The binder covers a stretch of β-strands on its target, a sequence annotated as Pseudomonas 3-phosphoglycerate kinase and possibly just one domain of it. Glutamates and arginines crowd this surface, with a few hydrophobic side chains scattered among them.

Target sequence: MKPVAWLIAALLPLAGGAAASARLELQPQPAGAQVELCFAGEDAPLRYELIVELHGPGGVARTRQAGEARGDGCPVITRLGAAPGSLIEARLSWQRQGQAQPAIERRLQL

The binder is a nanobody, starting from this sequence: QVQLQESGGGLVQPGGSLRLSCAASGFTFSDYGMYWVRQAPEKGLEWVSTITFITGTKYYKDSVKGRFTVSRDNAKNTLYLQMNSLKPEDAAQYYCARRYDGGKGDDYRGQGTQVTVSS

The two are predicted to dock like this:
Amino acid sequence: MKPVAWLIAALLPLAGGAAASARLELQPQPAGAQVELCFAGEDAPLRYELIVELHGPGGVARTRQAGEARGDGCPVITRLGAAPGSLIEARLSWQRQGQAQPAIERRLQL
Amino acid sequence: QVQLQESGGGLVQPGGSLRLSCAASGFTFSDYGMYWVRQAPEKGLEWVSTITFITGTKYYKDSVKGRFTVSRDNAKNTLYLQMNSLKPEDAAQYYCARRYDGGKGDDYRGQGTQVTVSS
Repeated sequence: MKPVAWLIAALLPLAGGAAASARLELQPQPAGAQVELCFAGEDAPLRYELIVELHGPGGVARTRQAGEARGDGCPVITRLGAAPGSLIEARLSWQRQGQAQPAIERRLQL
Repeated sequence: QVQLQESGGGLVQPGGSLRLSCAASGFTFSDYGMYWVRQAPEKGLEWVSTITFITGTKYYKDSVKGRFTVSRDNAKNTLYLQMNSLKPEDAAQYYCARRYDGGKGDDYRGQGTQVTVSS
């Protein structure tokens, strides 16, 4: 006799299939880069903290942007001026409906 | 409250070595790039080395490249500077530092540790 519990457990991953997802991108631009944070998925409360450090010949610049979002949208679109050879590091920490999600890290060497 | 405490300085002869440590508390150490600066008597602060917070990418002032190594241990909230082949011009008060959030205000630094190089 096969347990019915296995069939129920196999269906539980579907609850996460429509869940919000995050995309963090660093795109090279003339004389710098663009930082873009976008969310997609169900209309649910999101909280985020985006940390960006720029390391260049003129020194270090750092920003921390925290906020709330829901479902689809791009709450952060930021252009950074940077000389050739600069390094950009970014970390997203975020929650979906109060549940912490894996951090997303990005790096761009210009 | 952010606290940074440097240690490991001392008196060495030219060509000698020292390892500086910086114990950090009061903030999430792994979220910050960290750096070393130094100040000789009657001189301004001079940047020495940086280590980034995600990949641990390391940068050095040209005059210390190949002689100094910056490193970090995020589990111990500690920043290090290994200084080899020390020269008289390396003598200074050494500070570890963390960038201020938001781009305004002064960076945080500790009280420093003295490095003296003499024959």

All structures and effects on binding here are computed, not measured, and reflect how a structure prediction model judges the interface. Residues are numbered sequentially along each chain. Each candidate mutates the binder's loops (CDR1, CDR2 or CDR3) and is compared with the baseline, the best design so far.

Would Ile54Glu hurt the binder's grip on the target?

Prediction: Yes, it would weaken binding greatly. In CDR2, Ile54 rests against target Glu89, Ala90, Arg91 and Glu105, and its backbone hydrogen-bonds to Glu89. The candidate cannot be placed reliably, plausibly because it trades hydrophobic packing for a negative charge beside two glutamates.

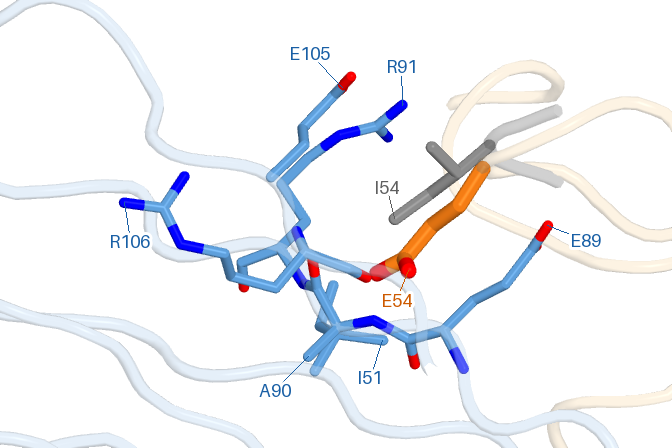
Ile54Glu overlaid on the baseline pose near target Glu89 and Glu105, with the old side chain gray, the new one orange and target residues blue. Only one of the repeated predictions is pictured each time, with dashes for its possible hydrogen bonds; the discussion ignores those that don't recur across predictions.

Does Ile54Lys disrupt the binder's association with the target?

Prediction: Yes, severely. A positive charge also leaves the binding arrangement uncertain. Since both charges fail, this spot probably needs nonpolar packing despite its charged surroundings.

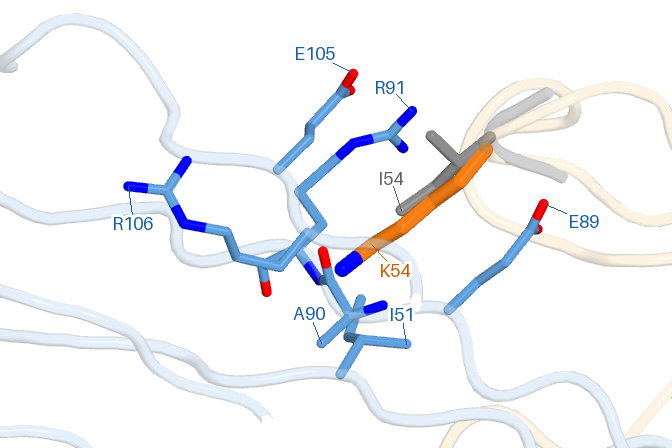
Ile54Lys overlaid on the baseline pose near target Glu89, Arg91 and Glu105.

Would Ser30Asp bind better or worse than the baseline?

Prediction: Better, and it becomes the baseline. Either residue at this CDR1 position makes a backbone hydrogen bond to target Arg91. Aspartate may add longer-range attraction to that arginine, though no new contact accounts for the gain.

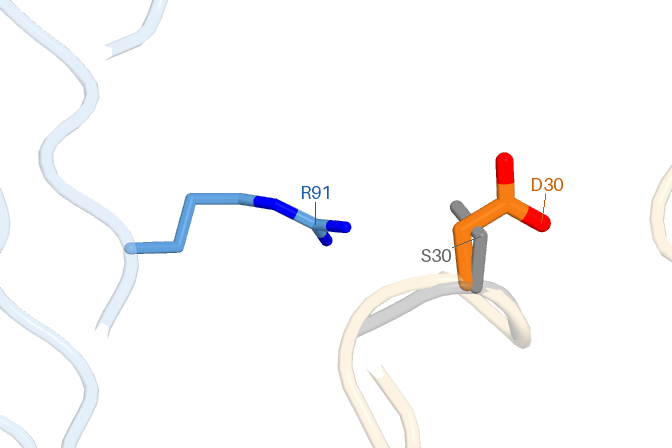
Ser30Asp beside target Arg91.

What happens to binding with Tyr100Gly?

Prediction: It likely rises sharply, and the mutation is kept. Both residues only graze target Arg62, and binder Thr55 loses some packing against target Glu89, so contacts do not explain the result. Glycine may let CDR3 settle into a more suitable shape.

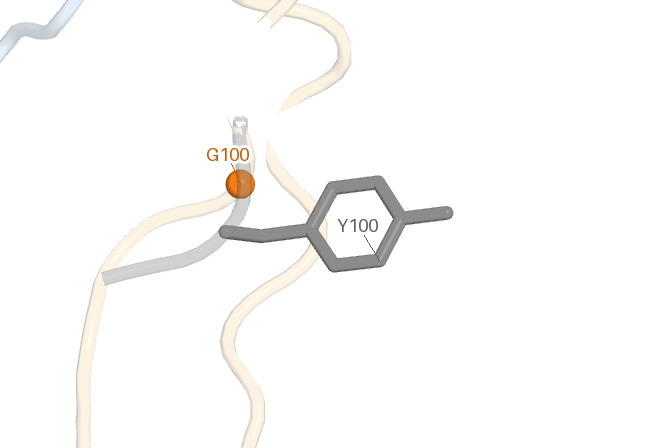
Tyr100Gly, with no target residue near enough to draw.

Briefly: Gly33Tyr and binding?

Prediction: Greatly impaired. The backbone of binder Gly33 hydrogen-bonds to target Glu53, whereas tyrosine yields no dependable complex. So close an approach probably leaves no room for a ring.

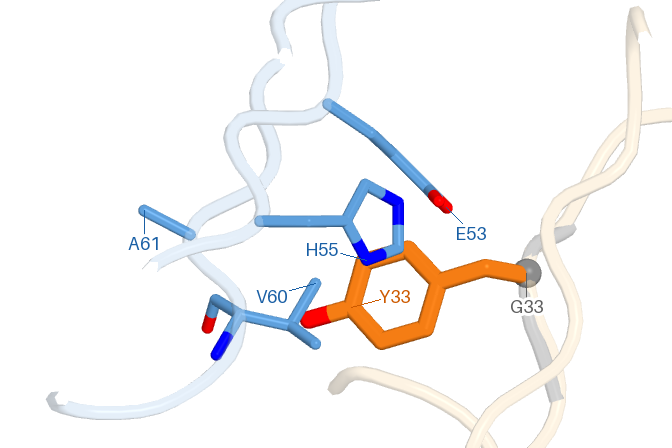
Gly33Tyr overlaid on the baseline pose near target Glu53, His55 and Val60.

Would Asp31Ile loosen the binder's hold?

Prediction: No, binding should hold steady, and the baseline stays. Binder Asp31 forms a salt bridge with target Arg91 and touches Ile51, but lies near the like-charged Glu49. Isoleucine keeps the backbone bond to target Arg62 and leans on Arg91, while binder positions 30, 53 and 54 each give up contact. Relief from repulsion may offset the losses.

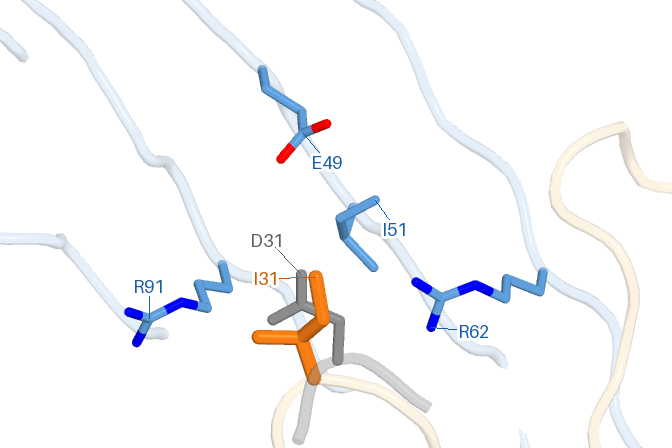
Asp31Ile among target Glu49, Ile51, Arg62 and Arg91.

Does Thr57Tyr disrupt association?

Prediction: Yes, association weakens. Both side chains lie against target Leu87, so the contacts offer no clear cause. The larger ring may be harder to accommodate.

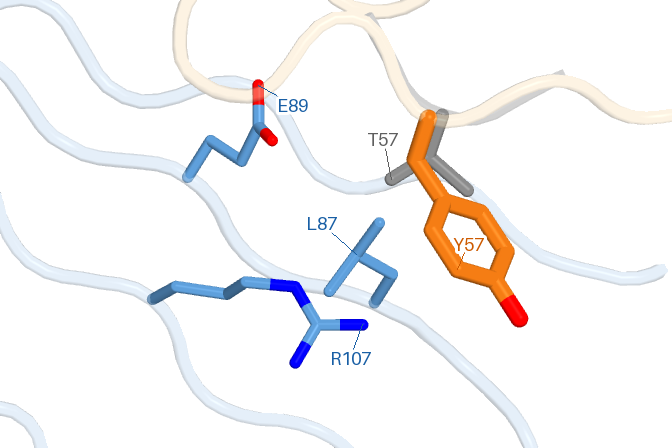
Thr57Tyr near target Leu87, Glu89 and Arg107.

Would Tyr32Asp bind better or worse than the baseline?

Prediction: Far worse. Binder Tyr32 packs against target Arg62. Aspartate forms a salt bridge there instead, but also sits near target Glu53. Elsewhere, binder Gly102 gains a backbone bond to Arg62, while binder Arg98 comes close to that same positive residue. Lost packing and like-charge repulsion seem to outweigh the new bonds.

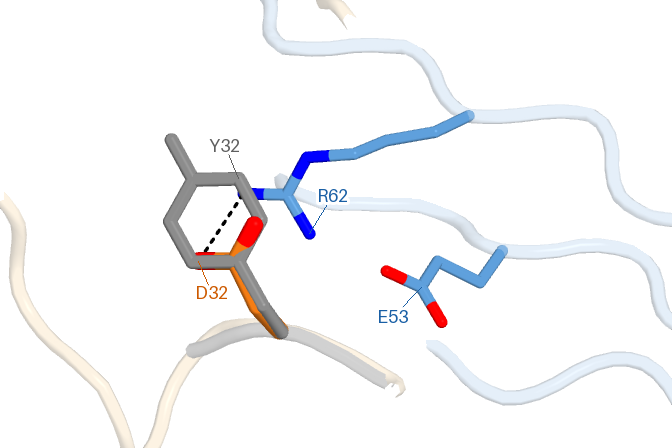
Tyr32Asp beside target Glu53 and Arg62.

What happens to binding with Asp31Lys?

Prediction: It likely goes down. Lysine preserves the contacts with target Ile51 and Arg62 but switches the salt bridge from target Arg91 to Glu49. Isoleucine loses the original bridge without a net cost, so the trouble may be a positive charge near Arg91.

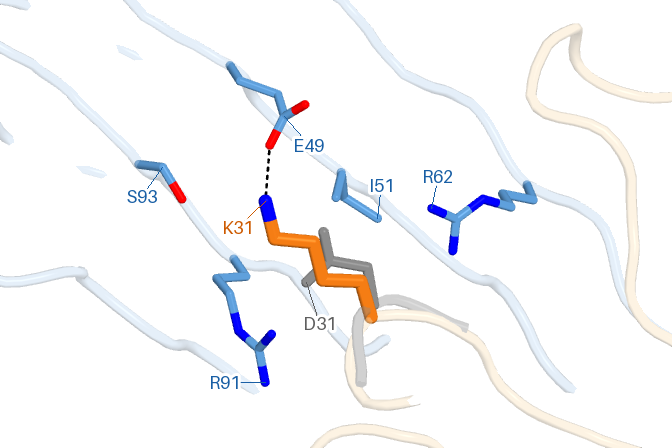
Asp31Lys among target Glu49, Ile51, Arg62 and Arg91.

Briefly: Thr50Ser/Thr52Arg/Thr57Arg and binding?

Prediction: Severely impaired, with no trustworthy placement. In the baseline, Thr50 brushes target His55, Thr52 fits against target His55 and hydrogen-bonds to Glu89, and Thr57 meets target Leu87. Two long arginines could overcrowd this patch, but no single mutation can be blamed.

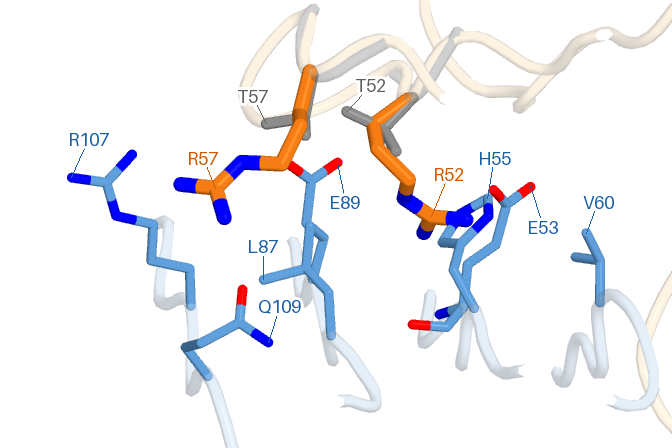
Thr52Arg/Thr57Arg overlaid on the baseline pose near target His55, Leu87 and Glu89.

Would Gly33Pro/Phe53Thr/Gly103Asp hurt the binder's grip?

Prediction: Yes, badly, and the complex becomes uncertain. Binder Phe53 normally covers target Ile51, Glu53, Glu89 and Arg91, while binder Gly103 hardly reaches target Arg62. Threonine cannot span the ring's footprint, and proline lacks the backbone NH that Gly33 can offer target Glu53. Either might matter, but their effects are not separated.

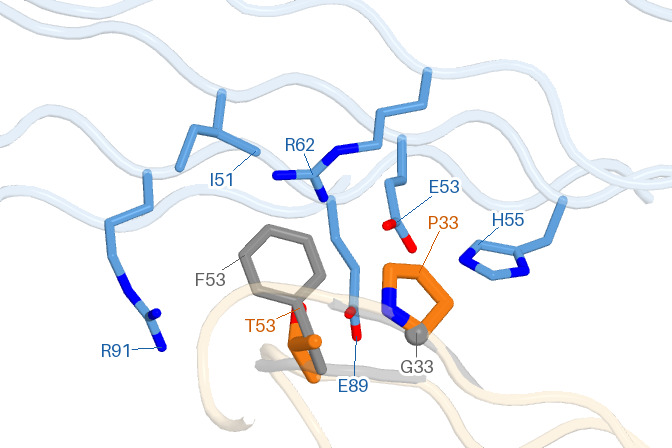
Gly33Pro/Phe53Thr overlaid on the baseline pose near target Ile51, Glu53 and Arg91.

Does Tyr32Asp/Gly33His/Arg99Gln disrupt association?

Prediction: Yes, drastically, leaving no convincing arrangement. The original residues engage target Arg62 (Tyr32), Glu53 (Gly33), and both Val60 and Arg62 (Arg99). Tyr32Asp is very damaging alone, so what the other mutations add is unclear.

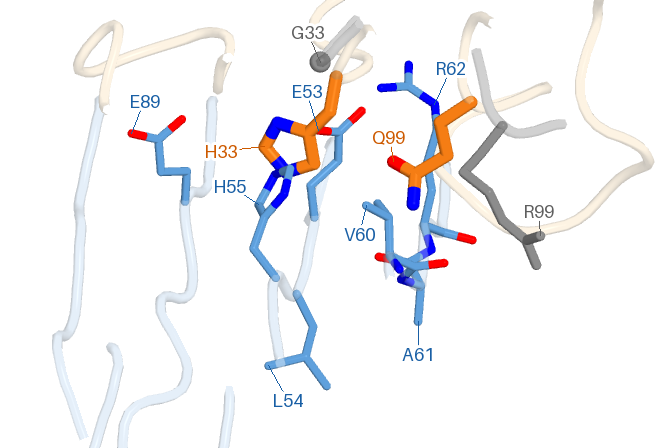
Gly33His/Arg99Gln overlaid on the baseline pose near target Glu53, Val60 and Arg62.

Would Phe53Tyr bind better or worse than the baseline?

Prediction: Far worse. Tyrosine retains phenylalanine's packing partners and adds hydrogen bonds to the target backbone at Ile51 and Arg91, so the contacts do not explain the drop. Stripping water from the hydroxyl and fitting it in may cost more than those bonds return.

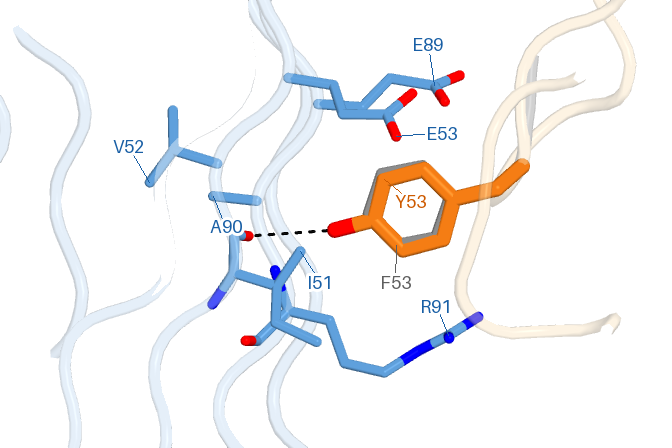
Phe53Tyr among target Ile51, Glu53, Glu89 and Arg91.

What happens to binding with Thr52His?

Prediction: It likely falls steeply. Binder Thr52 nestles against target His55 and Glu89, hydrogen-bonding to the latter. With histidine, no reliable complex emerges, suggesting that its ring is too bulky for the space.

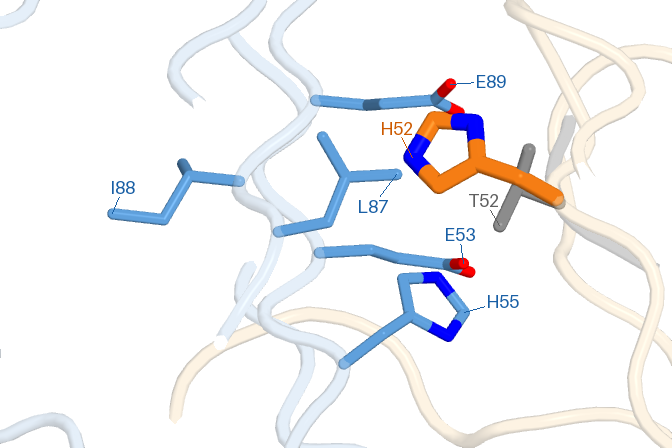
Thr52His overlaid on the baseline pose near target His55 and Glu89.

Briefly: Asp101Tyr and binding?

Prediction: Greatly impaired. In CDR3, Asp101 forms a salt bridge with target Arg62 and meets Arg64 through packing and a backbone bond. Tyrosine lies along target Arg62, Thr63 and Arg64 and hydrogen-bonds to Arg62, but loses the bridge and backbone bond. Binder Asp31 and Arg99 also lose packing. Broader contact apparently cannot replace the charge pairing.

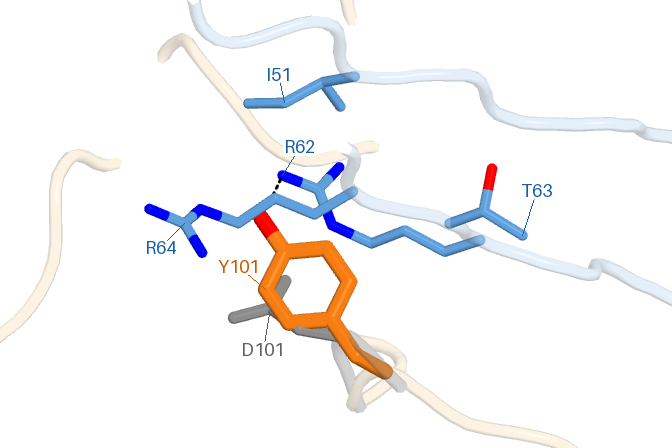
Asp101Tyr beside target Arg62, Thr63 and Arg64.

Would Arg99Ser weaken the binder's hold?

Prediction: Yes, by a large margin. Binder Arg99 lies against target Val60 and Arg62 and hydrogen-bonds to the Val60 backbone. Serine keeps only the Arg62 contact, presumably because it is too short to reach farther.

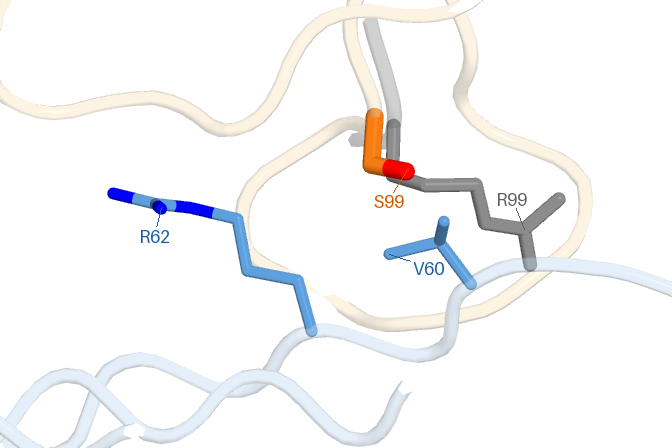
Arg99Ser beside target Val60 and Arg62.

Does Ile54Leu disrupt association?

Prediction: No, it is essentially unaffected, and the baseline keeps isoleucine. Leucine loses contact with target Ala90 and Arg91 but retains the backbone bond to Glu89 and packing against Glu89 and Glu105. Set beside glutamate and lysine, this suggests that hydrophobic character matters more than exact shape.

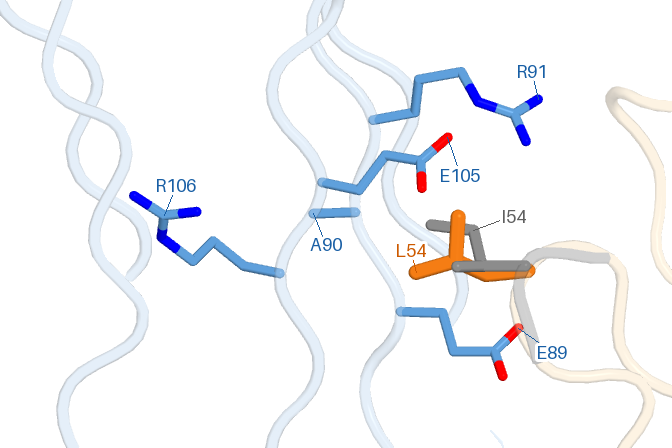
Ile54Leu among target Glu89, Ala90, Arg91 and Glu105.

Would Thr55Ser/Gly56Asn/Gly102Asn bind better or worse than the baseline?

Prediction: Better, and all three mutations are kept. Binder Ser55 preserves threonine's hydrogen bonds to target Glu89 and replaces packing against target Arg107 with a hydrogen bond. Binder Thr57 now bonds to Arg107 too. Asn56 skims target Glu89, where glycine has no steady contact. While Gly102 only grazes target Arg62, Asn102 pairs backbones with it, rests on target Thr63 and bonds to the Arg64 backbone. The wider polar network may explain the gain, but credit belongs to the set.

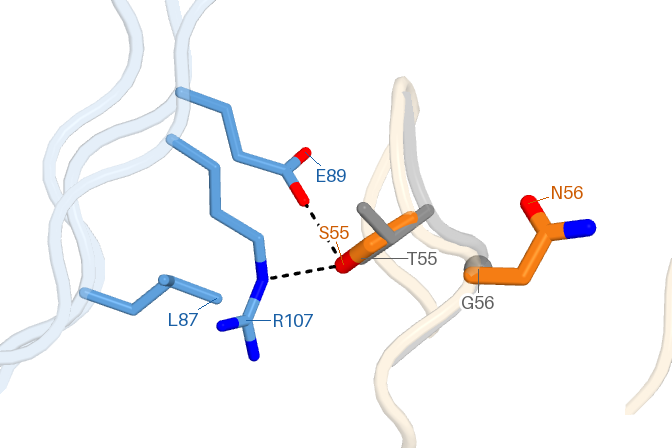
Thr55Ser/Gly56Asn near target Leu87, Glu89 and Arg107.

The best design overall carries Ser30Asp/Thr55Ser/Gly56Asn/Tyr100Gly/Gly102Asn. It has a confidently modelled interface and is predicted to bind far better than the start.

Final sequence: QVQLQESGGGLVQPGGSLRLSCAASGFTFDDYGMYWVRQAPEKGLEWVSTITFISNTKYYKDSVKGRFTVSRDNAKNTLYLQMNSLKPEDAAQYYCARRGDNGKGDDYRGQGTQVTVSS

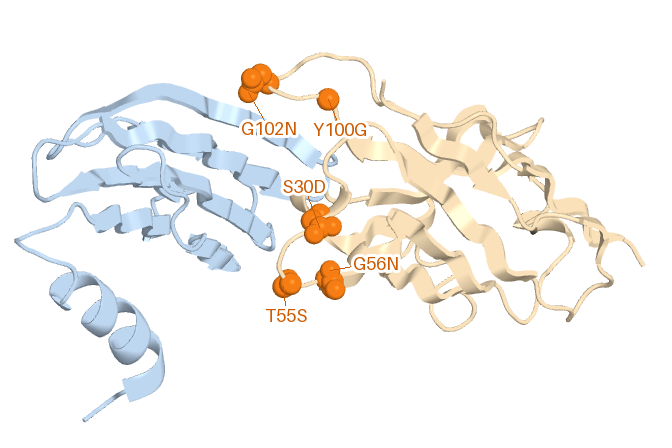
The final complex, with the target pale blue, the binder pale orange and side chains that differ from the start as orange spheres.

For this target, the predictions favor a hydrophobic CDR2 center ringed by small polar residues. Binder position 53 suits phenylalanine, and 54 suits isoleucine or leucine. Around them, Thr52, Ser55 and Thr57 supply compact hydrogen-bonding groups for target Glu89 and Arg107.

On the other side, the predictions favor surrounding target Arg62 with the binder's aromatic Tyr32, long Arg99 and acidic Asp101, with glycine at 100. Asn102 extends this contact as part of the favored triple mutation. In CDR1, aspartate is preferred to serine at 30, either aspartate or isoleucine serves at 31, and glycine fits at 33.

They disfavor charge at binder position 54, lysine at 31, bulk at 33, 52 or 57, a ring hydroxyl at 53, and a short side chain at 99. An added hydrogen bond or salt bridge is no guarantee of better predicted binding, so weigh it against the packing it displaces and the charges nearby.